Reading a nanobody interface with a ribonuclease P protein

The target is the protein component of ribonuclease P from an unclassified Elusimicrobiota bacterium.

Target sequence: MGLSRLNRLTKSDNFAKIKKSKRCRKFLSGGFVFYICPNGKSVSRMSVVCSSKLGDACKRNRLKRLVHEIFRLNHTRFLQNADIIVIPQKEVIPSVNYRYVEKYFLEAFQKAGVIRMEPQMNADGHR

Starting nanobody: QVQLVESGGGSAQPGGSLRLSCAVSGSISEIFYLGWFRQAPGKQRELVARIFSYGGRKNYADSVKGRFTISRDNGWNTVYLQSNSLKPEDSAVYYCNVKAWTDGSPELPDYWGQGTQVTVSS

The predicted pose of the binder on its target:
């Protein structure tokens, strides 16, 4: 199941204006640059800005799918709706898997205050 | 302002060793990686080694794998390159590099040192 049209930021949205809004928070997490900007709307929206320099289309599309899945699974937990712009750095591509993306996206969401900080269940070998 | 200062370059004989150091200073809020690139005359700058702040990952160029070791101090203020079993083809200017977010404004820029010459006698 892909990301709903209502949850997509598109080319027609003014990314520069969104990034400059006064409530917008900027984060670096795991080689992803995030802009997380409360939007005052009834839904949260997201875009992944992938340069062709990130690798071939297969690798870019796999990354987009993982990012969309993490957003889809978590955006209903948001304490306030936000526009989210994610800019992956090319050097992260060899490290990409579901757990990597999940870890650093949740970290960014927590730092931005759009989801609750949860007590850490230790991941040092526990399921 | 980010400053990168290399040291430890110089001359070596084939099979010898050099240890390069790079002091990293300035307003850095978060580092993505620290590393070393090199450029020989008439060639493009190429990755030698880098160490990522996340996931414990390191990258080495195939040409130096097994011979060079990258490391850093606990505070991410210094990156080292232990260069063993040196060959004439390792002769180049070696550049320290950091990819980092300084104040949250730019995307995630690379910063470069001035370079240090490594010369391995033929």
């Amino acid at each position: 199941m892909g990301l709903s049209r209502l949850n997509r930021l598109t080319k027609s949205d003014n990314f520069a204006k969104i990034k400059k809004s006064k409530r917008c928070r900027k984060f670096l997490s795991g080689g992803f640059v995030f802009y997380i900007c409360p939007n005052g709307k009834s839904v949260s929206r997201m875009s992944v800005v992938c340069s062709s320099k990130l690798g071939d289309a297969c690798k870019r599309n796999r990354l987009k799918r993982l990012v969309h899945e993490i957003f889809r699974l978590n955006h209903t937990r948001f304490l306030q709706n936000a526009d989210i712009i994610v800019i992956p750095q090319k050097e992260v591509i060899p490290s990409v898997n579901y757990r990597y993306v999940e870890k650093y996206f949740l970290e960014a969401f927590q730092k931005a205050g759009v989801i609750r900080m949860e007590p850490q269940m230790n991941a040092d070998g526990h399921r | 302002q980010v400053q990168l200062v290399e040291s430890g370059g110089g001359s070596a004989q084939p099979g010898g060793s050099l240890r390069l150091s790079c002091a990293v200073s300035g307003s850095i809020s978060e580092i993505f990686y620290l590393g070393w690139f090199r450029q020989a005359p008439g060639k493009q700058r190429e990755l030698v080694a880098r160490i990522f702040s996340y996931g414990g990952r390191k990258n080495y160029a195939d040409s130096v794998k097994g011979r060079f070791t990258i490391s850093r101090d606990n505070g991410w203020n210094t990156v080292y390159l232990q260069s063993n079993s040196l060959k004439p083809e390792d002769s180049a200017v070696y550049y320290c590099n950091v990819k980092a977010w300084t104040d949250g404004s730019p995307e995630l820029p690379d910063y470069w040192g001035q370079g240090t010459q490594v010369t391995v006698s033929s």

Numbering runs sequentially along each chain, without an antibody scheme. Every structure here is predicted, and every binding outcome is computed from those structures rather than measured.

The starting nanobody gathers F32 and Y33 of CDR1, R50 and F52 of CDR2, and K99 of CDR3 around the target's helical E91. Its E30, W101 and L108 meet the target's strand at L28, while its Y54 lies against target S29, G30 and Y104. Each variant is compared with the parent sequence, the best design so far.

Problem. The binder's Y33 hydrogen bonds to and rests against target E91, and its S105, in CDR3, grazes target K26. Is predicted binding worse or better with Y to E at position 33 and S to K at 105?

Solution. Much worse, and the model cannot place the binder reliably. Each replacement brings a like charge toward a target side chain, so either could cause repulsion.

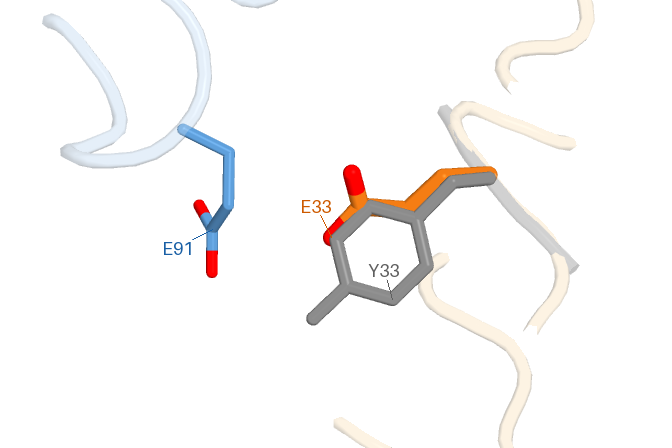
Y to E at 33 near target E91, overlaid on the parent pose, with the old side chain gray, the new one orange and the target blue. Only one of the repeated predictions is pictured each time, with dashes for its possible hydrogen bonds; the text goes by what most predictions agree on, which may be fewer bonds.

Problem. The binder's E30 lies against target L28, while G104 in CDR3 has no lasting contact. Do E to D at position 30 and G to K at 104 tighten or loosen the modelled complex?

Solution. They loosen it, leaving the pose uncertain. Aspartate may be too short, or the loop may need glycine's flexibility.

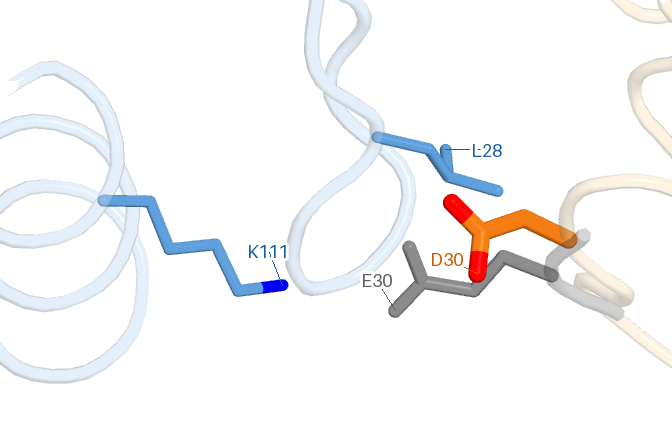
E to D at 30, with target L28 and K111.

Problem. The binder's R57, in CDR2, hydrogen bonds to target S95, and its W101 covers target K26, F27 and L28. Does a variant with R to V at position 57 and W to L at 101 outperform the parent in predicted binding?

Solution. Yes, and both replacements are carried forward. V57 has no steady contact, and L101 keeps target K26 and F27. The binder's E30 gains a hydrogen bond to the target's L28 backbone, and its L108 reaches target V33. The smaller leucine may let the loops settle closer, though the replacements are not tested separately.

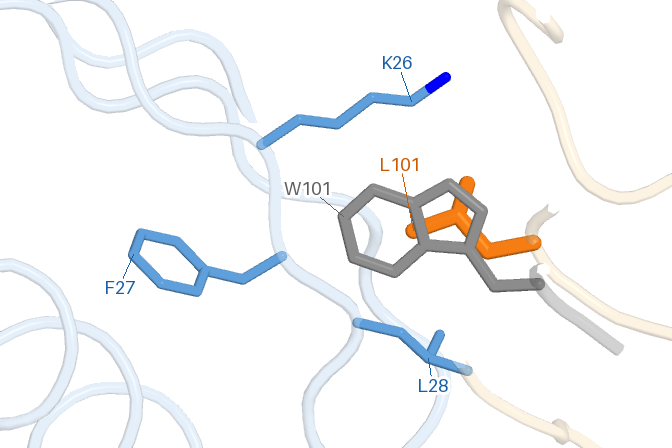
W to L at 101, with target K26, F27 and L28.

Problem. The binder's Y33 rests on target E91, and its L108 on target L28, V33 and Q89. How would Y to N at position 33 and L to N at 108 change the predicted interaction?

Solution. They would weaken it greatly, and no dependable pose emerges. Small polar asparagines probably cannot replace the surface that the ring and the leucine bury.

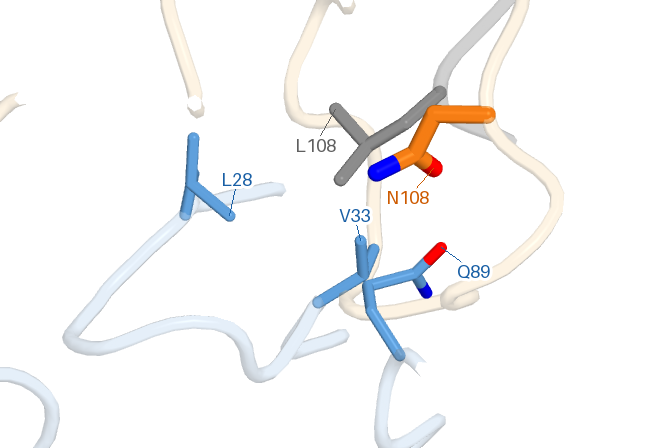
L to N at 108, overlaid on the parent pose, with target L28, V33 and Q89.

Problem. The binder's F32 sits against target G31, Q89 and E91, and its K99 also touches target E91. Do F to K at position 32 and K to Y at 99 impair modelled binding?

Solution. Yes, severely, with no clear placement. A lysine remains near the target's glutamate, but that seemingly cannot make up for exchanging the positions of ring and charge.

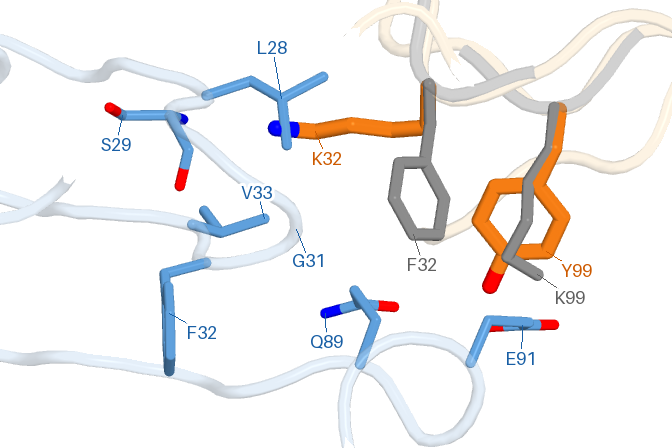
F to K at 32 and K to Y at 99, overlaid on the parent pose, with target residues including G31, Q89 and E91.

Problem. The binder's F32 meets target G31, Q89 and E91, and its L101 meets target K26 and F27. Do F to K at position 32 and L to V at 101 represent a predicted improvement?

Solution. No, a large regression without a trustworthy pose. K32 recurs in a sharp decline, suggesting that the ring matters, though valine's shorter reach may contribute.

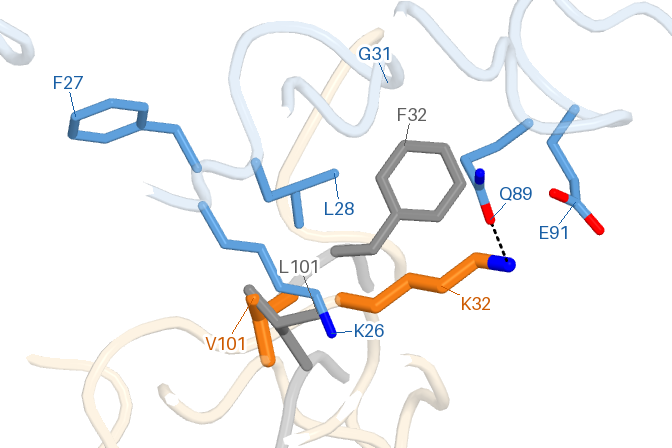
F to K at 32 and L to V at 101, with target residues including F27, G31 and E91.

Problem. The binder's G55, in CDR2, brushes target Y104, and its L101 lies on target K26 and F27. Is predicted binding worse or better with G to N at position 55 and L to E at 101?

Solution. Far worse, and the binder's position is unresolved. Glutamate could pair with the target's lysine, but burying its charge beside the hydrophobic strand probably costs more.

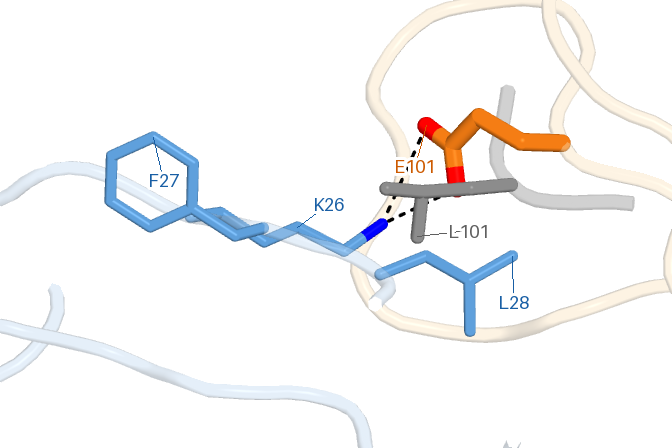
L to E at 101, with target K26, F27 and L28.

Problem. The binder's Y54 contacts target G30, Y100 and Y104, and its L101 contacts target K26 and F27. Do Y to F at position 54 and L to F at 101 tighten or loosen the modelled complex?

Solution. They loosen it. F54 keeps the same neighbors and F101 adds target L28 and V33, but the binder's E30 loses a salt bridge to target K111. The larger ring at 101 may shift the binder, or the hydroxyl at 54 may be missed.

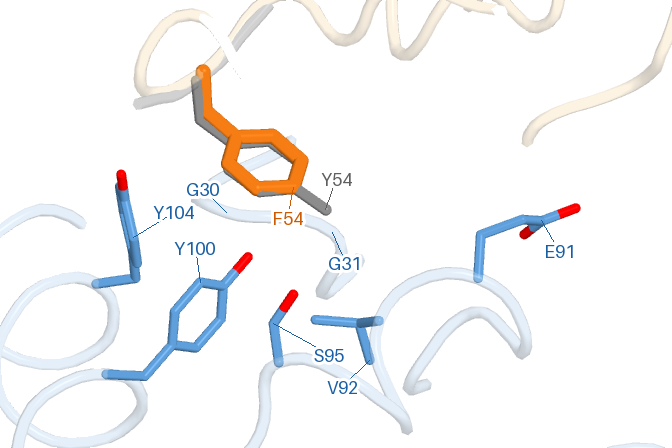
Y to F at 54, with target residues including G30, Y100 and Y104.

Problem. The binder's F32 touches target G31, Q89 and E91, and its L108 touches target L28, V33 and Q89. Does a variant with F to L at position 32 and L to Y at 108 outperform the parent in predicted binding?

Solution. No, it underperforms badly and yields no reliable pose. Both positions stay largely hydrophobic, so shape probably matters: leucine lacks a flat face, and tyrosine may crowd its site.

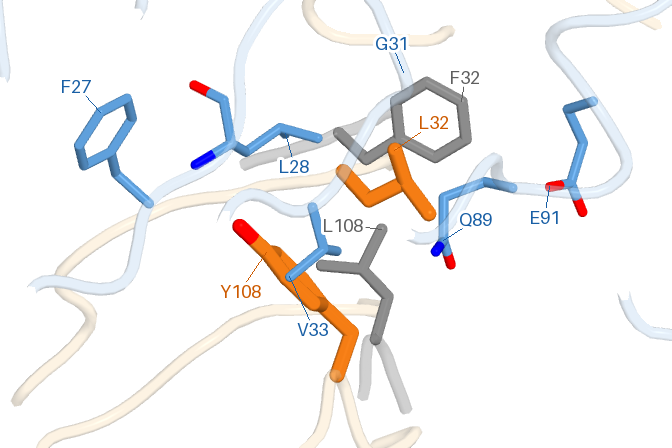
F to L at 32 and L to Y at 108, with target residues including L28, V33 and Q89.

Problem. The binder's F52 leans on target E91, and its L101 on target K26 and F27. How would F to L at position 52 and L to F at 101 change the predicted interaction?

Solution. They would weaken it. L52 still meets target E91, the binder's R50 gains a salt bridge there, and F101 again adds target L28 and V33. These contacts do not explain the decline. F101 is suspect because it recurs, but it is never tested alone.

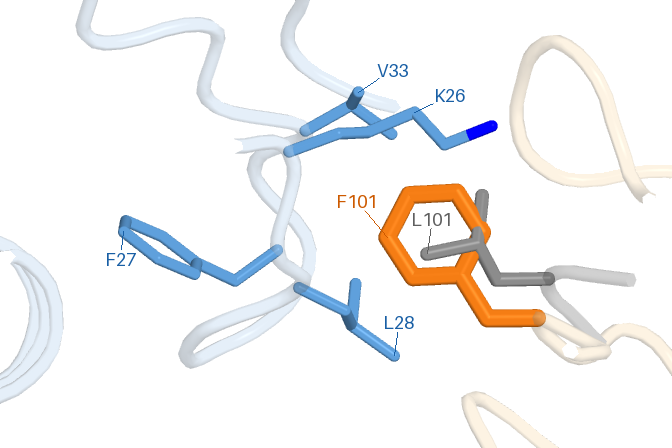
L to F at 101, with target K26, F27, L28 and V33.

Problem. The binder's Y54 lies against target G30, Y100 and Y104, and its L108 against target L28, V33 and Q89. Do Y to H at position 54 and L to R at 108 impair modelled binding?

Solution. Yes, greatly, and the docking becomes uncertain. Arginine likely suits the hydrophobic strand poorly, and histidine offers the target's tyrosines a smaller, more polar ring.

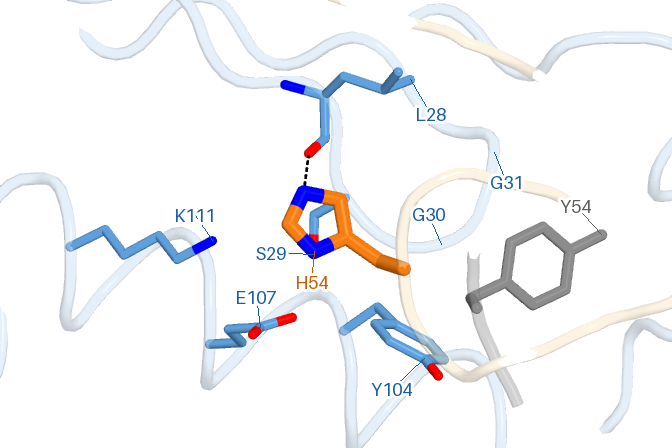
Y to H at 54, with target residues including G30 and Y104.

Problem. The binder's G55 skims target Y104, while D103 in CDR3 has no lasting contact. Do G to N at position 55 and D to E at 103 represent a predicted improvement?

Solution. Yes, and both join the parent sequence. Neither new residue holds a steady contact, but the binder's F32 gains target L28 and V92, suggesting an indirect adjustment of the loops. Since N55 is tolerated here, E101 probably caused the decline when those two were paired.

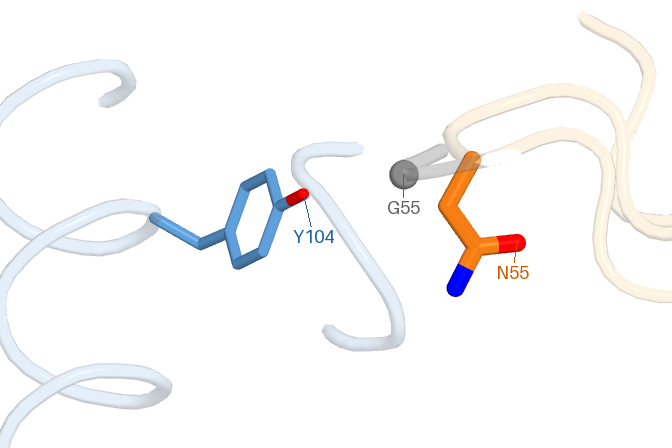
G to N at 55, with target Y104.

Problem. The binder's K58 in CDR2 and P109 in CDR3 both lack persistent target contacts. Is predicted binding worse or better with K to I at position 58 and P to E at 109?

Solution. Better, and both are kept. Neither touches the target steadily, but the binder's K99 gains a hydrogen bond to target Q89. Altered loop shape may help, as may a more negative binder facing this basic protein.

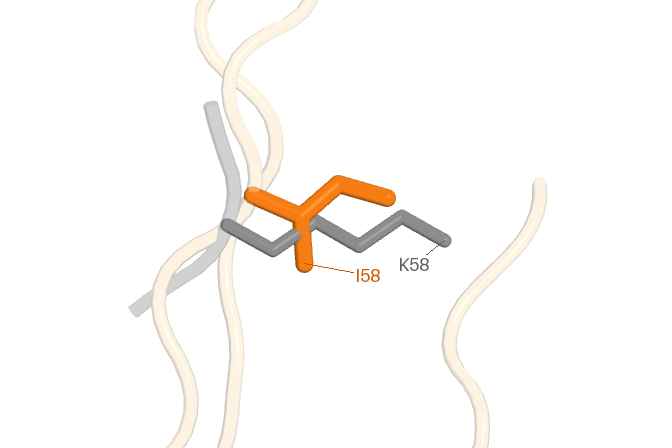
K to I at 58, with no target residue close enough to draw.

Problem. The binder's Y54 touches target G30, Y100 and Y104, hydrogen bonding to Y100, and its E107 in CDR3 rests on target I87. Do Y to I at position 54 and E to H at 107 tighten or loosen the modelled complex?

Solution. They loosen it sharply. I54 keeps target G30 and Y104 but loses Y100, H107 only grazes target I87, and the binder's Y33 loses its hydrogen bond to target E91. Isoleucine lacks tyrosine's reach and hydroxyl, a plausible part of the cost.

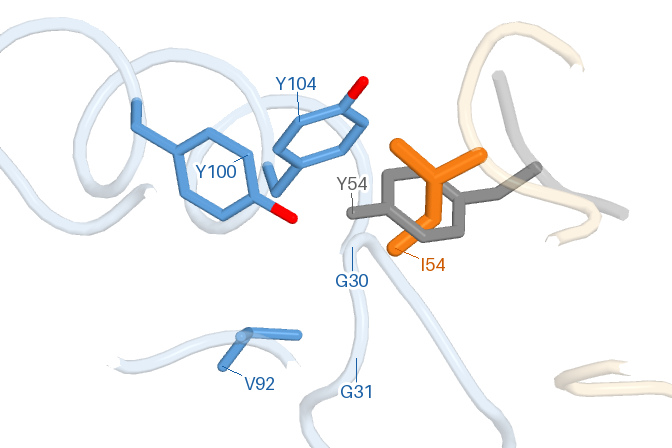
Y to I at 54, with target residues including G30, Y100 and Y104.

Problem. The binder's Y33 rests on and hydrogen bonds to target E91, and its E107 meets target I87. Does a variant with Y to H at position 33 and E to A at 107 outperform the parent in predicted binding?

Solution. No, it underperforms. H33 scarcely reaches target E91, and A107 leaves target I87 and just brushes Y35. Both side chains may be too short.

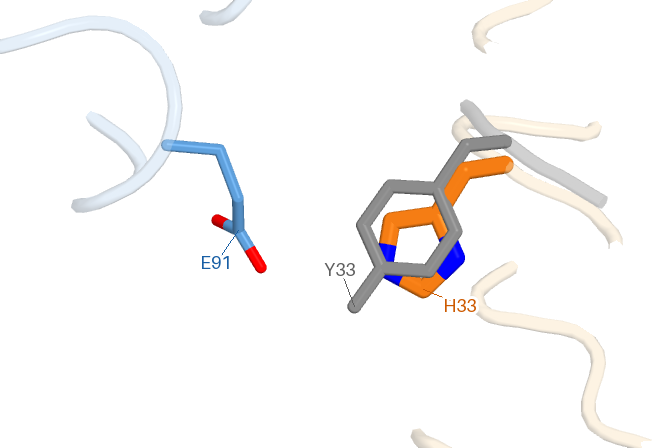
Y to H at 33, with target E91.

The best design overall carries G to N at 55, R to V at 57, K to I at 58, W to L at 101, D to E at 103 and P to E at 109. Its modelled interface is confident, and its predicted binding is far better than the start's.

Final nanobody: QVQLVESGGGSAQPGGSLRLSCAVSGSISEIFYLGWFRQAPGKQRELVARIFSYNGVINYADSVKGRFTISRDNGWNTVYLQSNSLKPEDSAVYYCNVKALTEGSPELEDYWGQGTQVTVSS

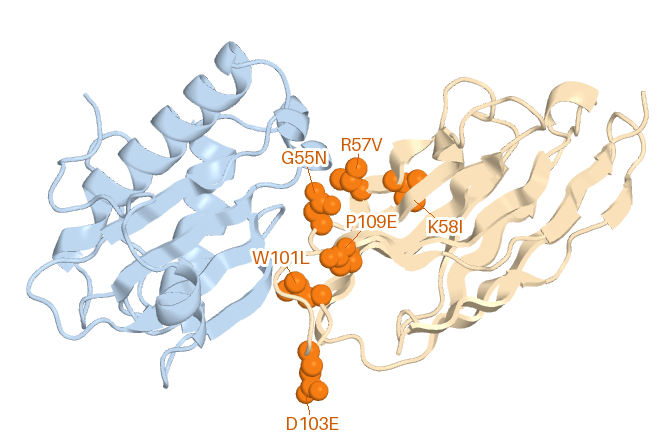
The final complex, with the target pale blue, the binder pale orange and the changed side chains as orange spheres.

The predictions favor surrounding target E91 with binder rings at F32, Y33 and F52, with K99 supplying a salt bridge and R50 alongside. They favor leucines at binder positions 101 and 108 for the target's hydrophobic F27, L28 and V33, and tyrosine at 54 for target Y100 and Y104. Long glutamates suit binder position 30, which reaches target K111 and the L28 backbone, and position 107, beside target I87. The CDR3 backbone adds hydrogen bonds to target K26 and Y35.

Because replacements come in pairs, these preferences are inferences. The models argue against removing those rings, shortening those glutamates, or putting charged, polar or bulkier side chains in place of the two leucines. Loop positions without steady target contact appear to offer the most room for change.